The target is a STAS domain protein from Methanoregulaceae: MSTILQVVEERRGVVPVLFLKGRMDATTSPEAEAHINRLIDAGEHQLVVDLSGLEYISSAGLRVLLAGLKRLKQCGGTMKLSALGPEIRKVFDIAGFNRLFAIHGSLDEALGAGPAT

The starting binder is a nanobody, numbered sequentially along its chain: EVKLVESGGGLVQPGGSLRLSCAASGFTGDGLISGWYRQTPGKQRDLVADIRDDGDTRYGDSVKGRFTISRDNTKNTVYLQMNSLKPEDTAVYYCARLIETETPFIWYWGQGTQVTVSS

The predicted pose of the binder on its target:
């Protein structure tokens, strides 16, 4: 059983994209948090987080995403989420996250939607 | 303990207006989402309107243009201004808040207030 989280950072034009692959739990979430915070600290105001490879997310993982969203909103930026799988979508539905985040069905949609409102 | 108390419901004629209030007690802070839902007997609760902590609002299709959600953070109160009321707006109106807690996210619900639109 793998409990590893892989965080891959790429750029699509001027927008940083974080791909989260594997499991985002109390043990692995600090790595994703570090990547998000580094980008924000470096002055990035637009961030896309692709969840197509995410298999599991705990409350600790949800808090990391929410904290990043709050930081980005404080500087006038955005966080968009893309490509939620069925199991992650269920967690987001229960937690109310669908109303909190700009969620897109695919990475291309998230990159083409422009600034979230 | 968090409690949400609705007020402002009542009987009104078609075309009239009502203003609902939802005051929170036992917790002072913004909900991540605050909103109004309504229910008629035998049906599920439907979204009427909600407002996020950043001020973004959302409305159900049948109330757009007639209802306005707002809040006063200093009073920890969320309002629903209902104009141009129709008989189909008759329902029990519930307020709700999504609050970040130690158990990461909990929806709290009020007891409901009856709105009746009838001549």
């Amino acid at each position: 059983m793998s409990t590893i989280l892989q965080v891959v950072e790429e750029r699509r034009g001027v927008v940083p994209v974080l791909f989260l692959k594997g499991r985002m739990d109390a043990t692995t979430s600090p790595e994703a948090e570090a990547h998000i915070n580094r980008l924000i600290d470096a002055g990035e105001h637009q961030l896309v987080v692709d969840l197509s490879g995410l298999e599991y997310i705990s409350s600790a993982g949800l808090r990391v995403l929410l904290a990043g969203l709050k930081r980005l909103k404080q500087c006038g930026g955005t966080m968009k989420l893309s490509a939620l799988g069925p199991e992650i979508r269920k967690v987001f539905d229960i937690a109310g996250f669908n109303r909190l985040f700009a969620i897109h069905g695919s990475l291309d949609e998230a990159l083409g939607a422009g600034p979230a409102t | 303990e968090v409690k949400l108390v609705e007020s402002g419901g009542g009987l009104v004629q078609p075309g009239g207006s009502l203003r609902l209030s939802c005051a929170a007690s036992g917790f002072t802070g913004d909900g991540l989402i605050s909103g109004w839902y309504r229910q008629t007997p035998g049906k599920q609760r439907d979204l009427v309107a909600d407002i996020r902590d950043d001020g973004d609002t959302r409305y159900g299709d049948s109330v757009k243009g007639r209802f306005t959600i707002s809040r006063d953070n200093t009073k920890n109160t969320v309002y629903l201004q209902m104009n141009s009321l129709k008989p189909e707006d008759t329902a029990v109106y519930y307020c709700a808040r999504l609050i970040e807690t130690e158990t990461p996210f909990i929806w709290y619900w009020g007891q409901g207030t009856q709105v009746t639109v009838s001549s």

Every structure and effect described here is a prediction, and none rests on measured binding.

## R52F and P104T

What happens when the binder takes R52F in CDR2 together with P104T in CDR3? Predicted binding is reduced, so the starting design remains the parent. Its Arg52 lies against target Arg99 and hydrogen-bonds to that residue's backbone, while its Pro104 rests on target Ser59. The variant cannot be placed reliably on the target, and neither mutation can be blamed alone.

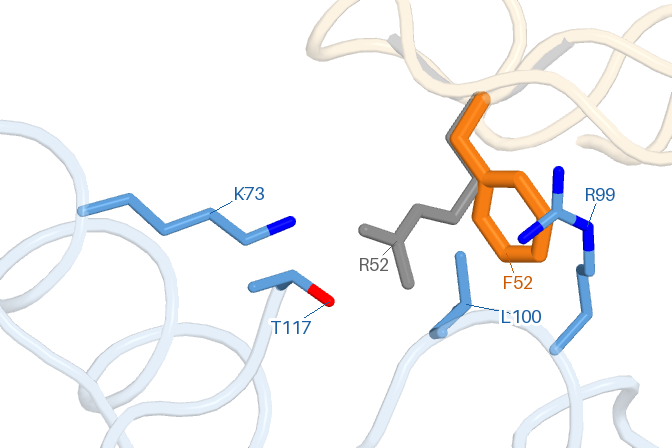
R52F overlaid on the parent's pose, with the old side chain gray, the new one orange, and target Lys73, Arg99 and Leu100 blue. The close-ups each come from a single predicted structure, whose polar contacts are dashed; only those that persist from model to model count as bonds in the text.

## D50E

Does lengthening a CDR2 acid through D50E matter? The variant is predicted to bind more weakly and is set aside. Binder Asp50 sits against target Arg99 in a salt bridge, whereas glutamate yields no dependable pose. Since the charge is preserved, the pairing probably depends on side-chain length too.

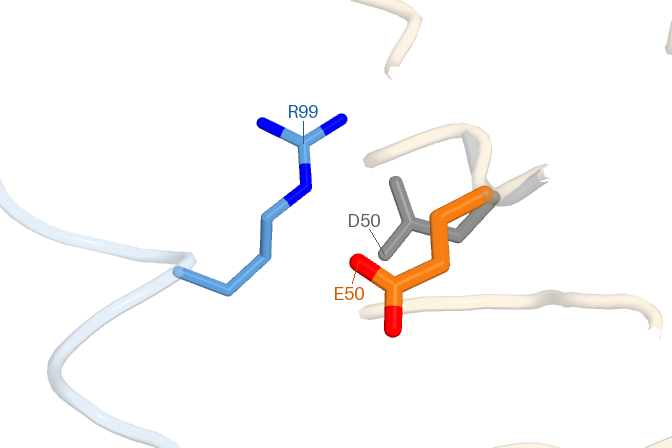
D50E beside target Arg99, superimposed on the parent's pose.

## R52I

How does R52I, from a charged to an aliphatic side chain, fare? Predicted affinity is higher, and this variant becomes the parent. Binder Arg52 holds a positive charge near target Lys73 and Arg99. Ile52 gives up the backbone hydrogen bond but nestles against target Arg99 and Leu100. Elsewhere, binder Thr103 gains a backbone hydrogen bond to target Arg63, and binder Pro104 eases away from target Ser59.

Less repulsion and added nonpolar contact plausibly explain the gain. Phenylalanine also removes the charge, so its poorer result may reflect its shape or the accompanying P104T.

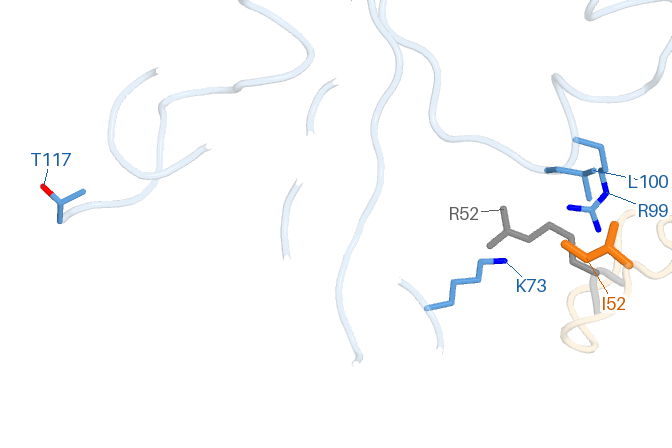
R52I with target Lys73, Arg99 and Leu100.

## I33E and D56E

What follows from pairing I33E in CDR1 with D56E in CDR2? The combination is predicted to be strongly deleterious and is dropped. In the parent, Ile33 meets target Gly96, Arg99 and Leu100, and Asp56 forms a salt bridge and a backbone hydrogen bond with target Arg99. No trustworthy complex emerges for the variant. A carboxylate beside leucine could be costly to bury, but the two mutations' effects cannot be separated.

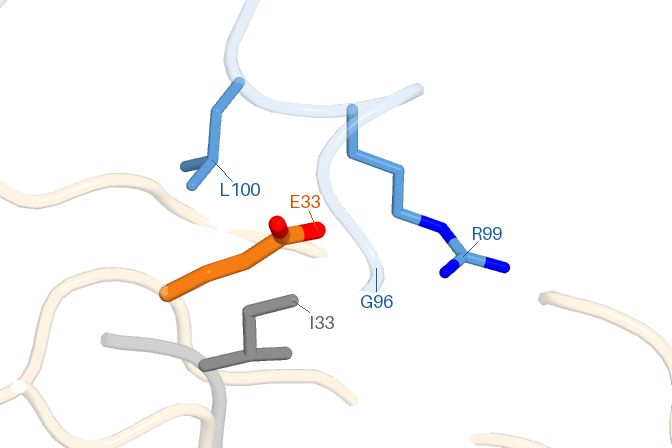
I33E among target Gly96, Arg99 and Leu100.

## T57Q

Does T57Q, a longer polar residue in CDR2, make a difference? Predicted binding is essentially unchanged, and the parent keeps Thr57. Threonine and glutamine each only graze target Arg99, which suggests that this position contributes little.

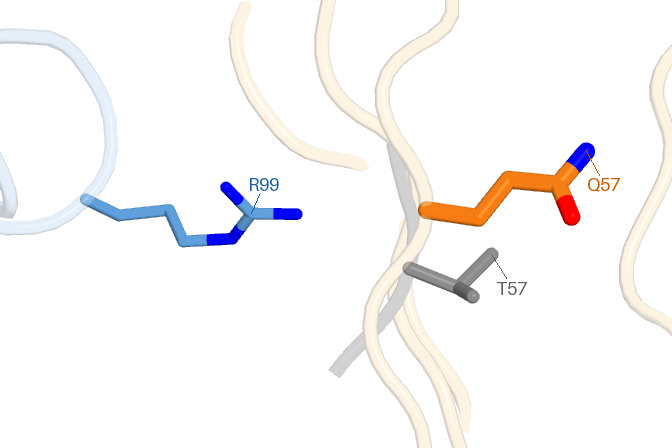
T57Q near target Arg99.

## W107I

What does trading an aromatic CDR3 residue for a smaller one, W107I, do? Predicted affinity is far lower, so Trp107 stays. The parent's tryptophan merely brushes target Ile94 and Ala95, yet the variant has no convincing bound arrangement. Such light contact does not explain the loss; the large ring may instead support the shape of CDR3.

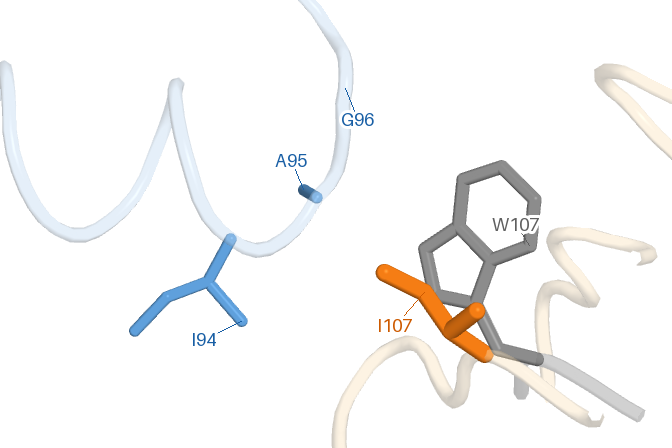
W107I next to target Ile94, Ala95 and Gly96.

## D56K

How does the binder respond to the charge reversal D56K? It is predicted to bind more weakly, and the mutation is not kept. Binder Lys56 retains the backbone hydrogen bond to target Arg99 but loses the salt bridge and brings a positive charge near that arginine, a likely source of repulsion. A new backbone hydrogen bond from binder Glu102 to target Arg63 does not make up the difference.

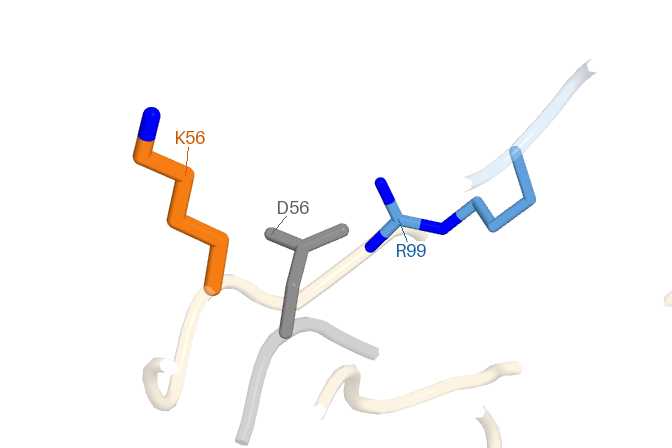
D56K alongside target Arg99.

## E100W

What if E100W puts a large ring in place of a CDR3 acid? The mutation is predicted to be neutral, and the parent stands. Binder Glu100 forms salt bridges with target Arg63 and Lys70, while Trp100 leans on target Arg63 and Leu66. In the variant, binder Asp53 also pairs with target Lys70, and binder Glu102 makes a backbone hydrogen bond to target Arg63. The gains and losses appear to cancel.

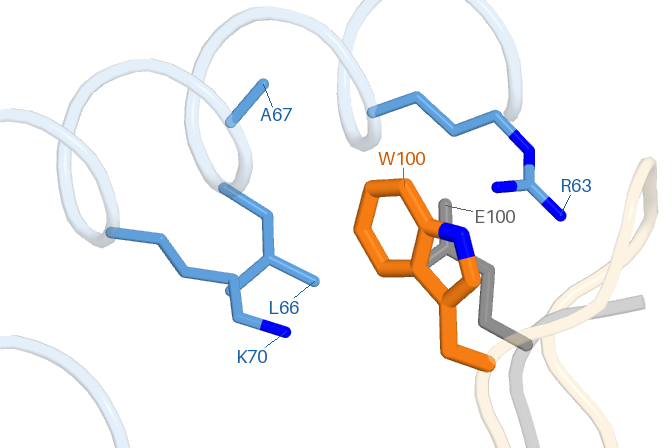
E100W with target Arg63, Leu66, Ala67 and Lys70.

## G31V

What is the effect of adding a side chain in CDR1 with G31V? Predicted binding is improved, and G31V joins R52I in the parent. Neither glycine nor valine keeps a lasting contact with the target, but neighboring binder Asp30 gains a salt bridge to target Lys70. Valine allows fewer backbone conformations than glycine, so it may act indirectly by settling the loop where that acid can reach.

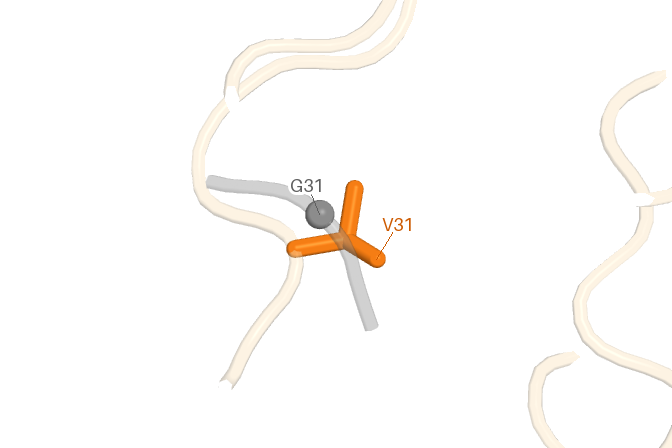
G31V, with no target residue near enough to be drawn.

## T103R and P104D

How do the adjacent CDR3 mutations T103R and P104D turn out? Together they are predicted to be beneficial, and both pass into the parent. Binder residue 103 stays peripheral: threonine skims target Arg63, and arginine skims both it and Ser59. Where the parent's Pro104 only grazes those same residues, Asp104 hydrogen-bonds to target Ser59. Binder Glu100 also settles against target Arg63. A carboxylate is a good partner for a serine hydroxyl, which offers a plausible reason, though neither mutation is tested alone.

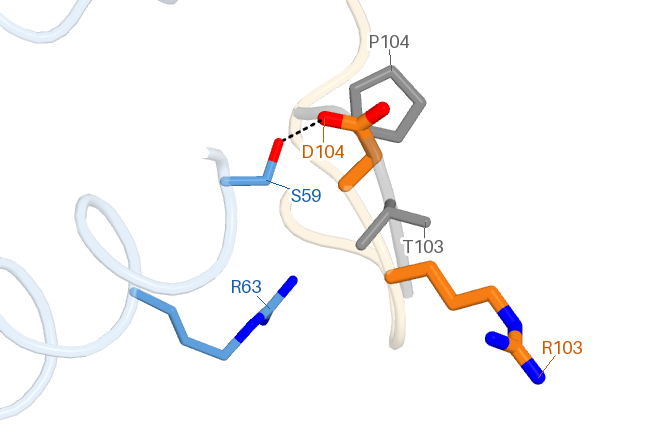
T103R and P104D near target Ser59 and Arg63.

## D56S

What about a small, uncharged residue, as in D56S? Predicted affinity is about the same, and the parent retains Asp56. Serine preserves the backbone hydrogen bond to target Arg99 without the salt bridge. That bridge therefore seems dispensable, and the earlier penalty for lysine more likely comes from its positive charge or bulk.

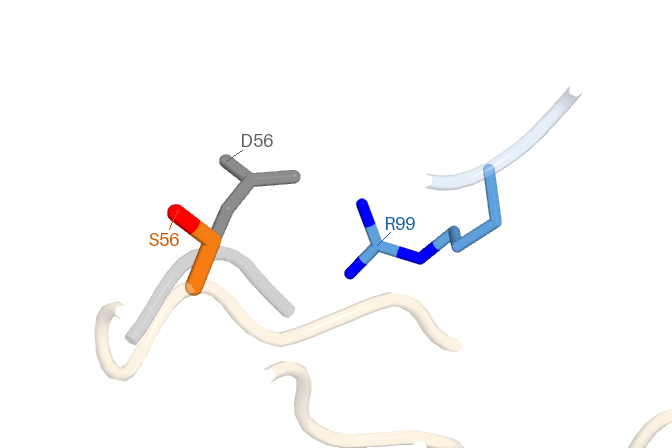
D56S beside target Arg99.

## D50Y and F105E

What comes of D50Y in CDR2 combined with F105E in CDR3? Predicted binding is sharply reduced, and neither is adopted. The parent's Asp50 pairs with target Arg99, and its Phe105 fits among target Leu62, Arg63, Leu66 and Phe97. The variant's placement is too uncertain to assign contacts. Removing the acid from one site or putting charge into the largely hydrophobic other could each account for the loss.

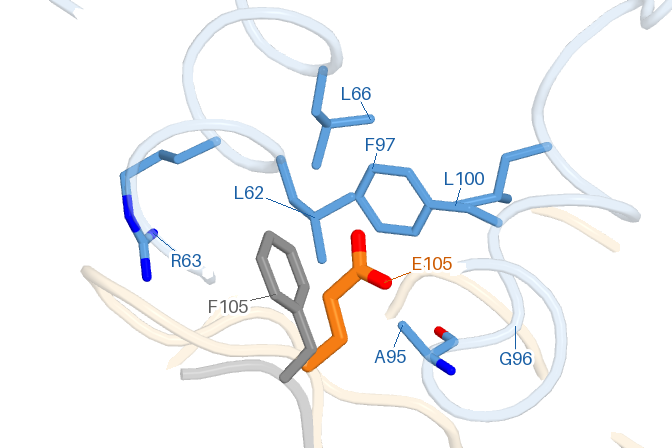
F105E laid onto the parent's pose, with target residues including Leu62, Arg63, Leu66 and Phe97.

## R103Y

Does R103Y, from a basic to an aromatic residue, shift the result? Predicted binding stays roughly level, so Arg103 remains. Either side chain has only glancing contact with target Ser59 and Arg63. Arginine is apparently not required, which hints, without proving it, that Asp104 matters more in the earlier pair.

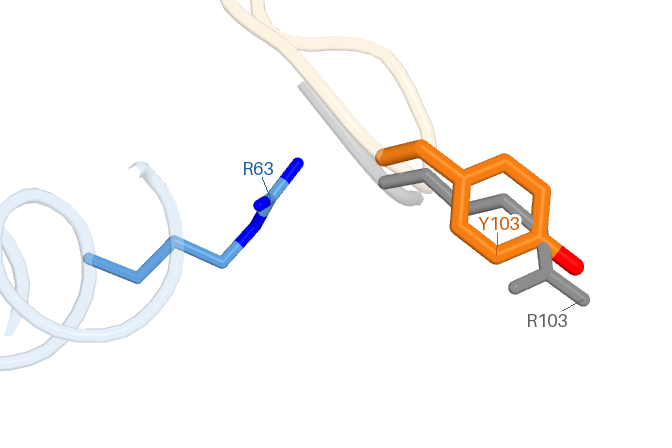
R103Y close to target Arg63.

## D50N

How does D50N, which turns an acid into an amide, compare? This variant is predicted to bind much more weakly and is discarded. Asparagine is about the size of binder Asp50 but cannot reproduce its salt bridge with target Arg99, and no reliable pose is found. Read alongside D50E, this suggests that the position needs both a negative charge and a short reach.

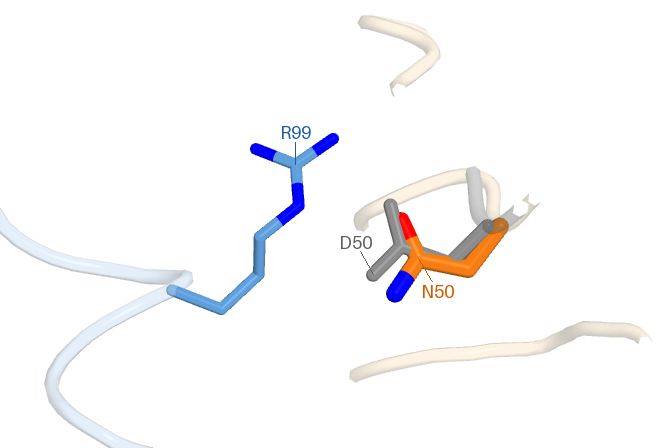
D50N by target Arg99, overlaid on the parent's pose.

## F105W

What does enlarging the ring through F105W bring? Predicted affinity is much lower, and the parent keeps Phe105. Tryptophan still meets target Leu62, Arg63, Leu66 and Phe97 and now reaches Ser59, while binder Arg103 gains a backbone hydrogen bond to target Arg63. However, binder Leu98 and Glu100 lose their close fit with target Ala95 and Arg63, respectively, and binder Asp104 loses its hydrogen bond to target Ser59. The larger ring seems to fit only by disturbing the rest of CDR3.

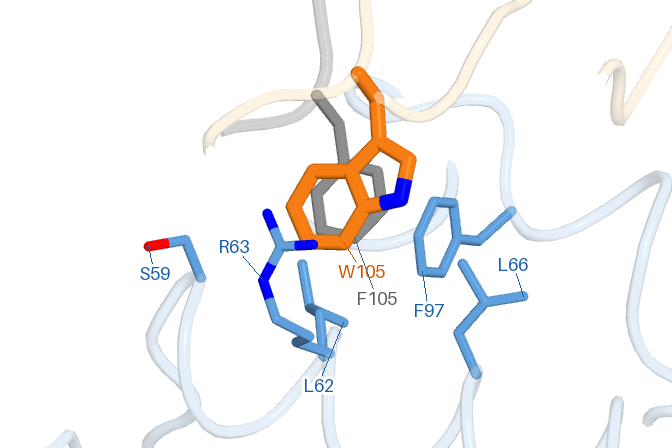
F105W amid target Ser59, Leu62, Arg63, Leu66 and Phe97.

## L32Y and F105Y

How do two tyrosines, L32Y in CDR1 and F105Y in CDR3, affect the design? They are predicted to be highly deleterious together and are not carried forward. Binder Tyr32 contacts target Leu66 and Leu100 as leucine does. Binder Tyr105 keeps target Arg63 and Leu66 but loses Leu62 and Phe97. Binder Leu98 and Glu100 again loosen against target Ala95 and Arg63, and binder Thr101 loses its backbone hydrogen bond to that arginine. A hydroxyl at position 105 may suit the nonpolar patch poorly, although L32Y could share the responsibility.

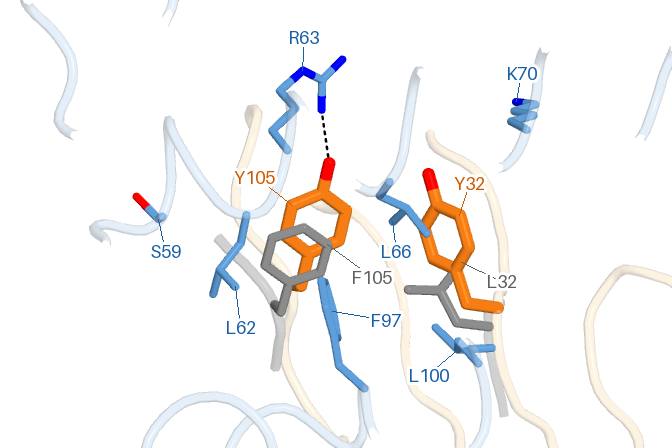
L32Y and F105Y with target residues including Leu62, Arg63, Leu66, Phe97 and Leu100.

## The resulting design

The best design overall carries G31V, R52I, T103R and P104D: EVKLVESGGGLVQPGGSLRLSCAASGFTGDVLISGWYRQTPGKQRDLVADIIDDGDTRYGDSVKGRFTISRDNTKNTVYLQMNSLKPEDTAVYYCARLIETERDFIWYWGQGTQVTVSS

It is predicted to bind much more tightly than the starting nanobody, with moderate confidence in the modelled interface.

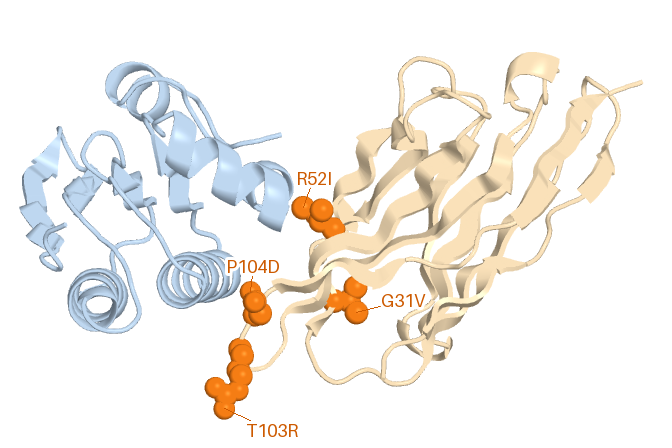
The whole final complex, with the target pale blue, the binder pale orange and the side chains that differ from the start as orange spheres.

Around target Arg99 and Leu100, the predictions favor a short acid at binder position 50 and an aliphatic isoleucine at 52, with Leu32 and Ile33 supplying further nonpolar contact. Against the target's hydrophobic patch of Leu62, Leu66 and Phe97, they favor phenylalanine at binder position 105. They also favor keeping Trp107, which in the final model hydrogen-bonds to the backbone of target Ile94.

At the edges, the predictions prefer binder Val31, perhaps because it helps Asp30 reach target Lys70, and the pair of Arg103 and Asp104 near target Ser59. Binder positions 57, 100 and 103 tolerate the single replacements tried, and 56 accepts serine. The predictions argue against positive charge at 52 or 56, against lengthening or neutralizing Asp50, and against enlarging Phe105. More polar residues at 33 and 105 also look risky, though that evidence comes only from paired mutations.